Substitutions in a minibinder against a DUF4426 domain-containing protein

The site on this DUF4426 domain-containing protein from Gammaproteobacteria poses a mixed chemical problem. A binder must accommodate an N-terminal loop rich in proline, alanine and glutamine, together with helical and strand surfaces where hydrophobic side chains lie among polar groups that need hydrogen-bond partners.

Target sequence: MPQAQPAEASSVTVNGYSVHFSAQSTDQLPTEVARQYNIVRSKNRAMLNVSIISEATGESGTGSVEVKTVNLTGQLKTVTMRKIQEQDAVYYIGEIPVANSETLVFDITITPDNSDEPIEVRFKRQFYTN

Starting 82-residue minibinder: DVTYEFTFIPWIVDGEKKYVYQEREFRGGNVTIKSKLVTPREALVDLIRIAREFGEEGLEQARESFDAEIRRLAEEAIRLAR

Modelled complex:
Amino acid sequence: MPQAQPAEASSVTVNGYSVHFSAQSTDQLPTEVARQYNIVRSKNRAMLNVSIISEATGESGTGSVEVKTVNLTGQLKTVTMRKIQEQDAVYYIGEIPVANSETLVFDITITPDNSDEPIEVRFKRQFYTN
Amino acid sequence: DVTYEFTFIPWIVDGEKKYVYQEREFRGGNVTIKSKLVTPREALVDLIRIAREFGEEGLEQARESFDAEIRRLAEEAIRLAR
Repeated sequence: MPQAQPAEASSVTVNGYSVHFSAQSTDQLPTEVARQYNIVRSKNRAMLNVSIISEATGESGTGSVEVKTVNLTGQLKTVTMRKIQEQDAVYYIGEIPVANSETLVFDITITPDNSDEPIEVRFKRQFYTN
Repeated sequence: DVTYEFTFIPWIVDGEKKYVYQEREFRGGNVTIKSKLVTPREALVDLIRIAREFGEEGLEQARESFDAEIRRLAEEAIRLAR
């Protein structure tokens, strides 16, 4: 029987906030989603998604989200994040160019609006363009 | 060895909450990705299937999601799969 494996870590909880993050190739987004949010579907682009959740209220929070990425050869890529607000949901998304089999290390600094302490998140993700 | 990773990521599409479902197959260093947009009801069907075929480990992302609806659906799928 084929086995399932847990997804890579996708959240961290610090100082009363849960920060959730994911990264995926844009060519795998359903056309409806990509079109609605003006995301270019491409084998050579990835999308980073970041959400801030207040532990006290369970509601989506806002804040600053800054992202730097580095590939394994040391190339720095700065990612511009934009806020998407739909009803009660708030997302921060950014697009990054990727090459086949490229691994990116994401360094994310999140400062929730009601906090004076930044939250640092680091994770890596390998992308496949074939 | 073949392994699978399952994720449900929420989006608002045309004013309705839906999920981008992804199934990633890892086989001998190769990755195959299957992706679709599902309603909450369709997500429950897929979650039940995953629970039955792969056990609770296949639902870990959904159970740990920031999204309360998919967390509830994952727990329901586990109960229904028993």

All structures and binding outcomes here are computed, and none has been measured. Each design is made from and compared with the template, the best design up to that point.

(1) Under E57V, predicted binding is essentially unaffected. In the binder's second helix, glutamate rests against target P6, and valine reaches target A4 as well. The added nonpolar contact brings no evident benefit, and the starting design remains the template.

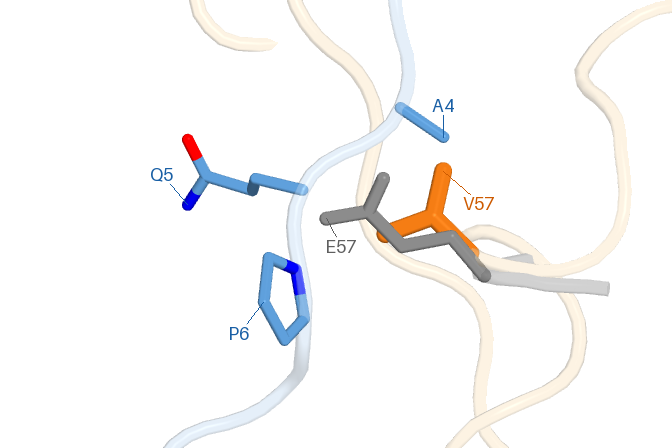
E57V beside target A4, Q5 and P6, with the old side chain gray, the new one orange and target residues blue. Throughout, dashed lines are the polar contacts of just the one model drawn; the text follows the consensus of the predictions, so the two can differ.

(2) The F66Y variant should bind more tightly than the template. Either ring at this loop position lies against target H20, S51 and I53. Elsewhere, target Y91 gains packing from binder W11 and a hydrogen bond with the backbone of binder I12, so the added hydroxyl may act indirectly. F66Y is carried forward.

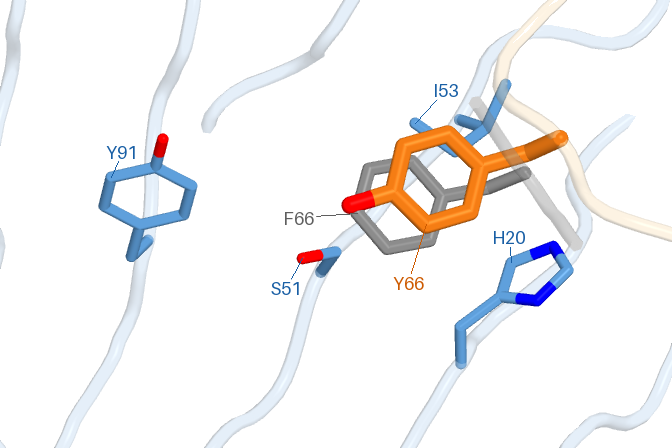
F66Y with target H20, S51, I53 and Y91.

(3) Against the target, the V13L form is predicted to perform worse than the template. Valine, in the binder's first strand, only grazes target E32, V33 and Q36, whereas leucine presses against target V33, Q36 and Y37. Leucine's lower strand propensity may outweigh the closer packing, and valine stays.

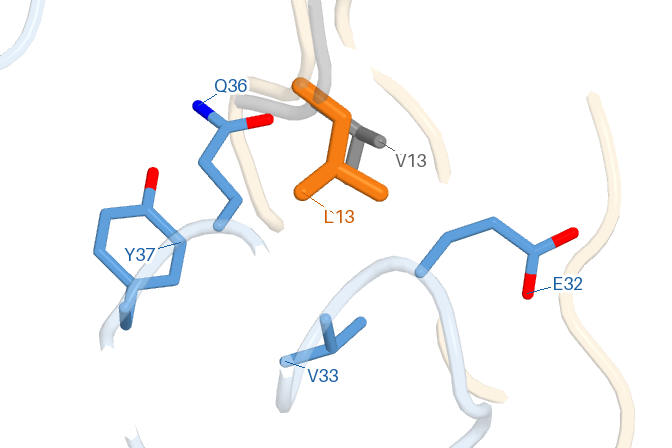
V13L with target E32, V33, Q36 and Y37.

(4) The modeled grip of the T3S/V20I variant loosens. In the first strand, serine keeps threonine's hydrogen bond to target Q5 but loses its packing against target Q3 and Q5. In the second, isoleucine adds target V33 to valine's contact with target P30. Binder Y66 also leaves target S51. Neither substitution can be blamed alone, and neither is kept.

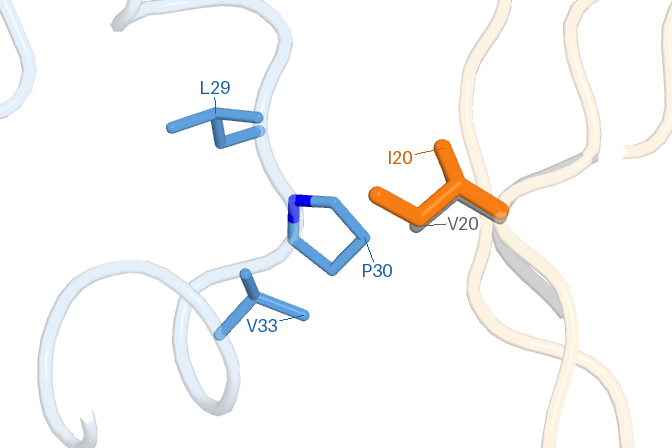
V20I with target L29, P30 and V33.

(5) E16D merits a look because it leaves predicted binding about where it was. This second-strand glutamate only brushes target Q87, and the shorter aspartate has no lasting target contact, so there is probably little to lose. The template stands.

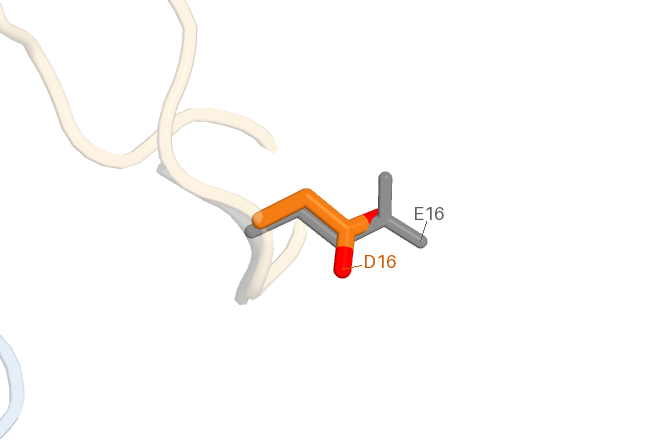
E16D, with no target residue close enough to be drawn.

(6) The prediction for E5R with V31P is an improvement. First-strand E5 contacts target A7 and the backbone of target E8; arginine instead hydrogen-bonds to target Q5 and lies against E8, forming a salt bridge. Proline gives up valine's loop contact with target Y128, which binder N30 takes over. Binder E60 gains a hydrogen bond to the target A7 backbone, while binder I12 loses its bond to target Y91. Both substitutions are carried forward, although this design cannot separate their effects.

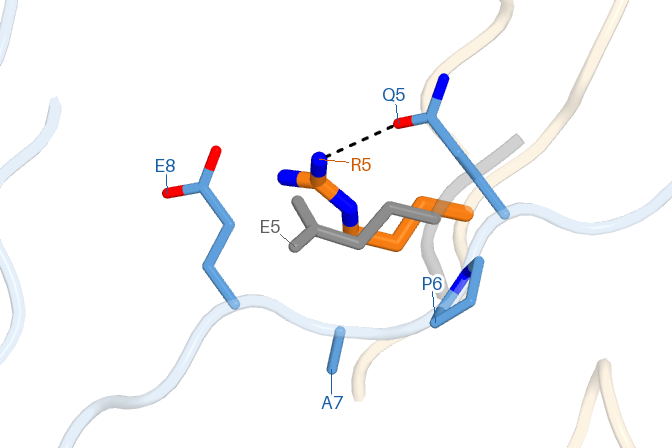
E5R with target Q5, P6, A7 and E8.

(7) Under R5E with Y66I, predicted binding is far worse. The salt bridge to target E8 disappears, and isoleucine leaves target H20 to lie against S51, I53, S60, A89 and Y91. The binder shifts, breaking the backbone hydrogen bonds between its Y4 and target Q3 and Q5, a plausible source of the loss. The pair is discarded.

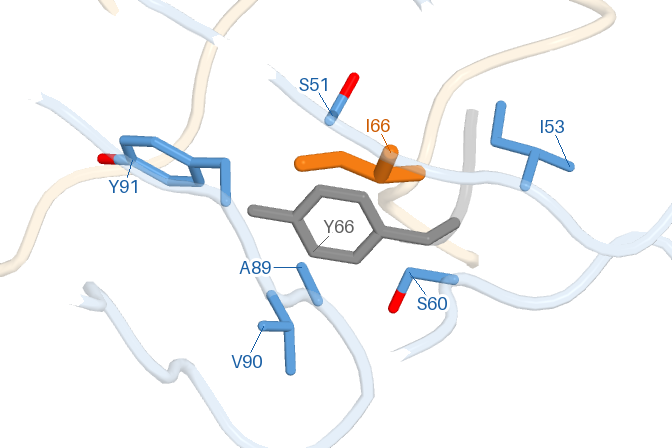
Y66I, with the old binder laid onto the new pose, beside target S51, I53, S60, A89 and Y91.

(8) The Y66R variant should bind less tightly than the template. Arginine keeps tyrosine's contacts with target H20 and I53 and adds S51, but a flexible, charged chain probably covers this partly hydrophobic patch less well. Tyrosine stays.

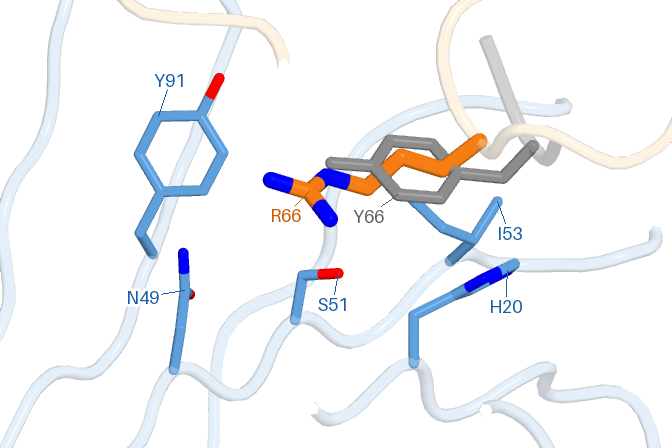
Y66R with target H20, S51, I53 and Y91.

(9) Against the target, the Y66F form is expected to perform far worse than the template. Both rings contact target H20 and I53, so the contacts do not explain the drop. Together with design 2, it nevertheless indicates that the hydroxyl matters, and tyrosine is retained.

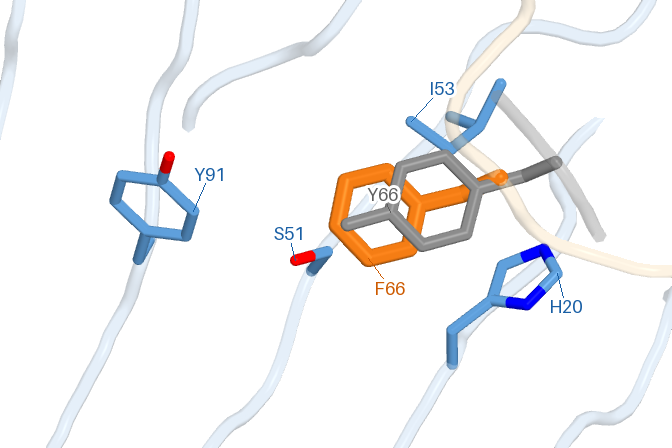
Y66F with target H20, S51, I53 and Y91.

(10) The computed grip of the R5E variant neither tightens nor loosens appreciably. Glutamate trades the salt bridge with target E8 for a hydrogen bond to that residue's backbone and packing against target A7. This points to V31P as the likely source of the gain in design 6, and to Y66I for the loss in design 7. The template keeps R5.

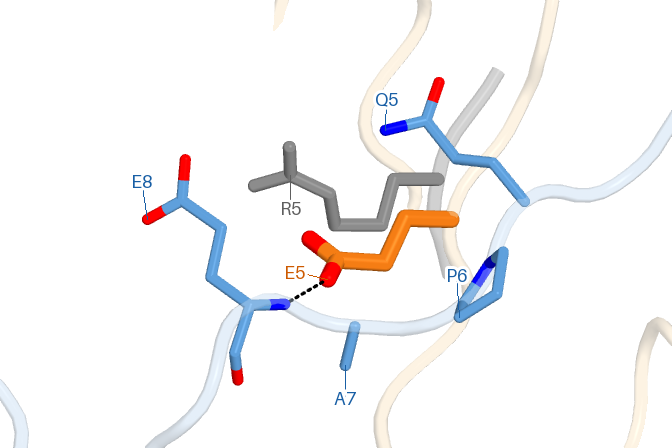
R5E with target Q5, P6, A7 and E8.

(11) Q61F with Y66N merits a look because it severely impairs predicted binding. In the second helix, glutamine has no stable target contact, and phenylalanine merely skims target A7. Asparagine keeps target H20 and hydrogen-bonds to S51 but loses I53. Uncovering that hydrophobic side chain may be costly, though neither substitution is isolated. Both are dropped.

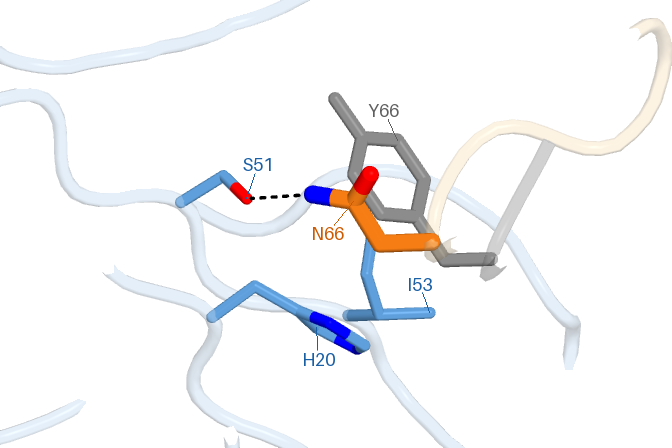
Y66N with target H20, S51 and I53.

(12) The prediction for Q22I with L37M is a large setback. In the template, second-strand Q22 hydrogen-bonds to target Q24 and the Q28 backbone, while third-strand L37 rests against target P30 and E32. Isoleucine's side chain cannot form such bonds, but the variant cannot be placed reliably on the target, leaving the cause uncertain. The template stands.

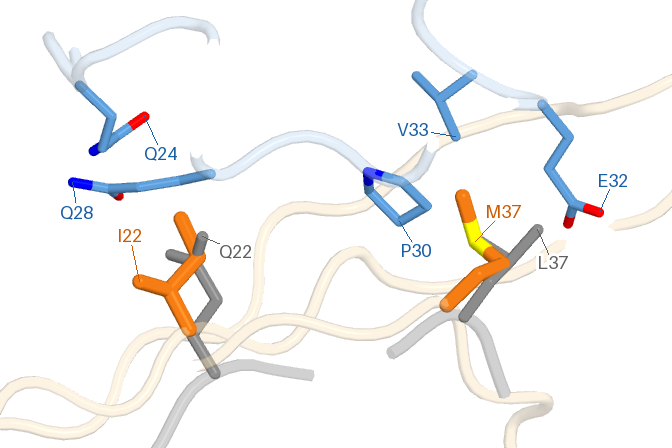
Q22I and L37M with target Q24, Q28, P30 and E32.

(13) Under F26R with Y66E, modeled binding is worse. In the second strand, arginine loses phenylalanine's contact with target Q5. Glutamate still meets target H20 and I53, but placing a charge against isoleucine may carry a desolvation cost. Either substitution could be responsible, and neither is kept.

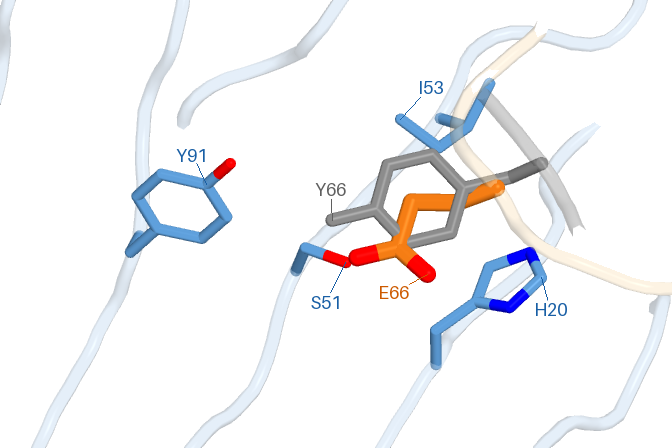
Y66E with target H20, S51, I53 and Y91.

(14) The F54Y variant should bind less tightly than the template. Phenylalanine in the first helix lies against target P2, Q3 and A4, and tyrosine loses Q3. A hydroxyl seems poorly accommodated here, so phenylalanine stays.

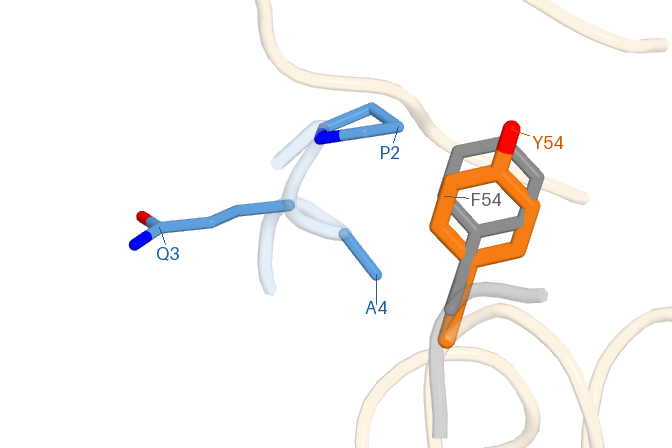
F54Y with target P2, Q3 and A4.

(15) Against the target, the Y4I/I33V form is predicted to outperform the template. First-strand I4 preserves the packing against target P2 and backbone pairing with Q3 and Q5, and the binder's third-strand V33 still meets target Q28. Binder V2 gains packing against target P2 and a backbone hydrogen bond with Q3, and binder I12 regains its bond to target Y91, although binder F54 leaves target Q3. Better strand pairing may explain the joint gain. Both substitutions are carried forward.

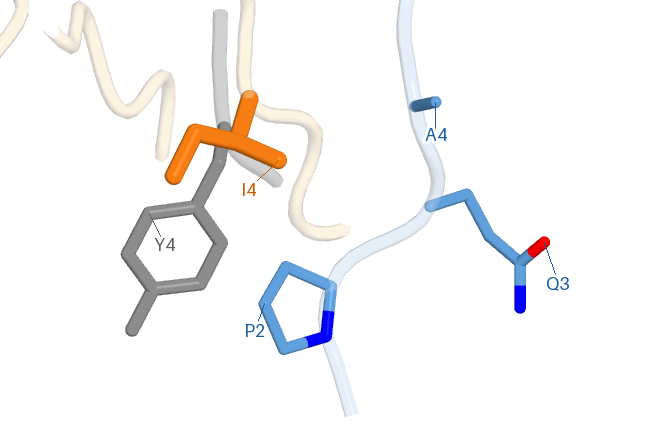
Y4I with target P2, Q3 and A4.

(16) The modeled grip of the Q22N/E53W variant loosens greatly. The shorter asparagine scarcely reaches target Q24 and Q28, forfeiting glutamine's hydrogen bonds. In the first helix, tryptophan settles against target M1, which glutamate only grazes. Design 12 also suggests a need for binder Q22, but neither design isolates it. The pair is discarded.

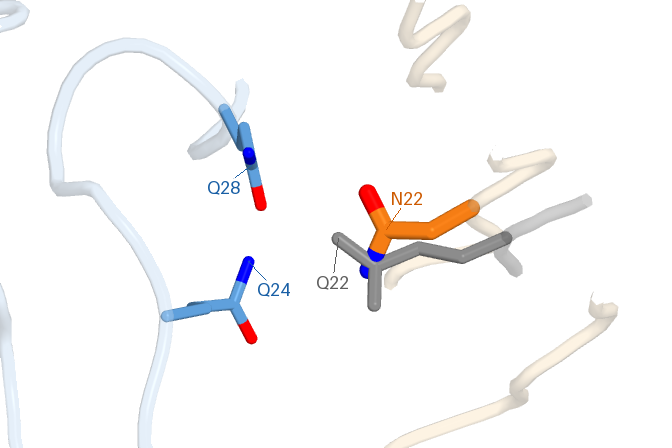
Q22N with target Q24 and Q28.

(17) R5K with I12F merits a look because it impairs predicted binding. Lysine keeps the salt bridge to target E8 without arginine's packing. First-strand F12 extends isoleucine's contact with target E86 to Q87 and A89, but its backbone loses the hydrogen bond to target Q36. Binder E60 also loses its bond to target A7. These losses may outweigh the added packing, and neither substitution is kept.

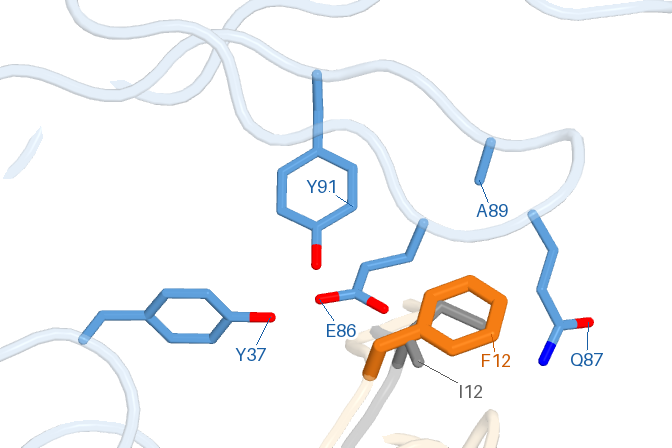
I12F with target Y37, E86, Q87, A89 and Y91.

(18) The prediction for Y66R on the current template is a setback. Arginine retains target H20 and I53, adds packing against S51 and Y91, and hydrogen-bonds to S51, while binder E60 leaves target P6. As in design 8, wider contact apparently cannot replace the phenolic ring, and tyrosine stays.

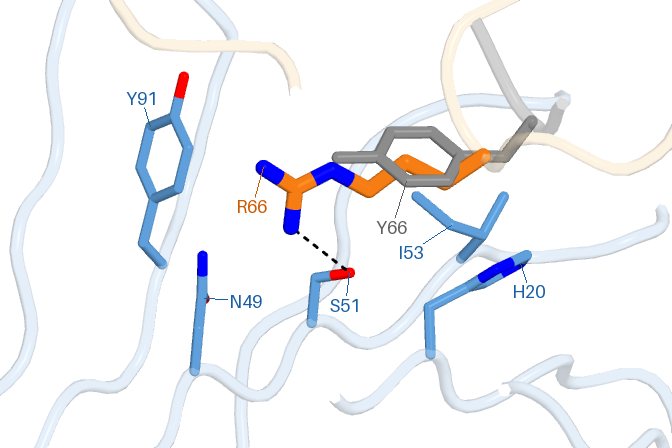
Y66R with target H20, N49, S51, I53 and Y91.

(19) Under V2Y, predicted binding is about the same. Either loop residue lies against target P2 and pairs with the backbone of target Q3, suggesting that the larger side chain adds little. The template is unchanged.

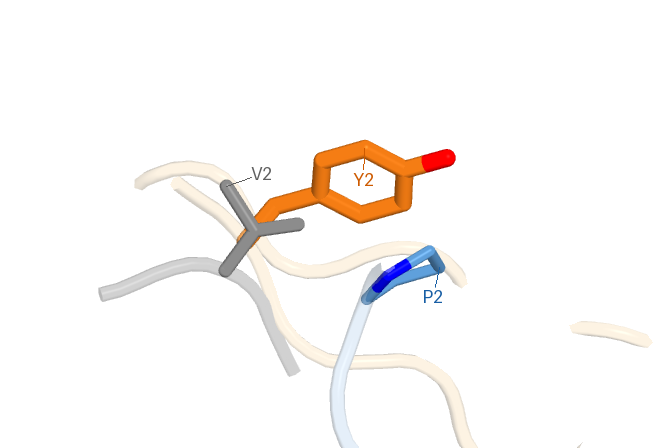
V2Y with target P2.

The best design overall is design 15, which carries Y4I, E5R, V31P, I33V and F66Y. It is predicted to bind far better than the starting design, and its interface is modeled with confidence.

Final sequence: DVTIRFTFIPWIVDGEKKYVYQEREFRGGNPTVKSKLVTPREALVDLIRIAREFGEEGLEQARESYDAEIRRLAEEAIRLAR

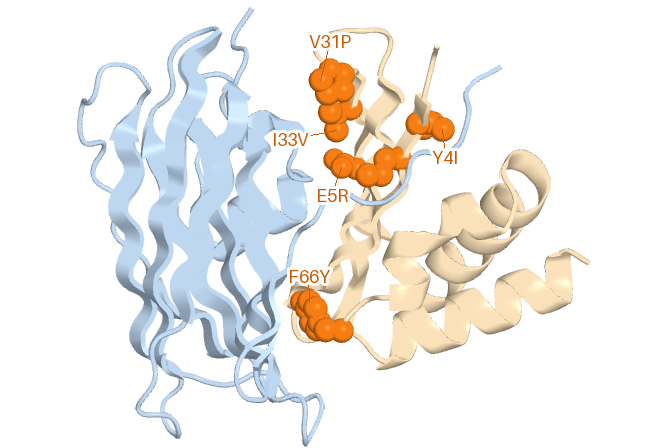
The final complex, with the target pale blue, the binder pale orange and side chains that differ from the start as orange spheres.

The predictions favor a binder whose V2 and I4 pair backbone to backbone with the target's N-terminal loop, with binder F54 packed alongside. Binder W11 covers target V33, Y37, M47 and Y91, and the backbone of binder I12 bonds to target Q36, Y37 and Y91, although W11 itself is never varied. The clearest side-chain preference is for tyrosine at binder position 66, against target H20 and I53. Glutamine at position 22 appears to supply the reach and polarity needed for target Q24 and Q28. Binder I4 and V33 are favored as a pair, and P31 by inference, while positions 2, 5, 16 and 57 tolerate the single substitutions tried.

The predictions argue against replacing binder Y66, even with phenylalanine, adding a hydroxyl at position 54, placing leucine at position 13 and, less certainly, shortening Q22 or making it nonpolar. Extra contact alone is a poor guide, since several designs that touch more target residues at the substituted position are predicted to bind less well.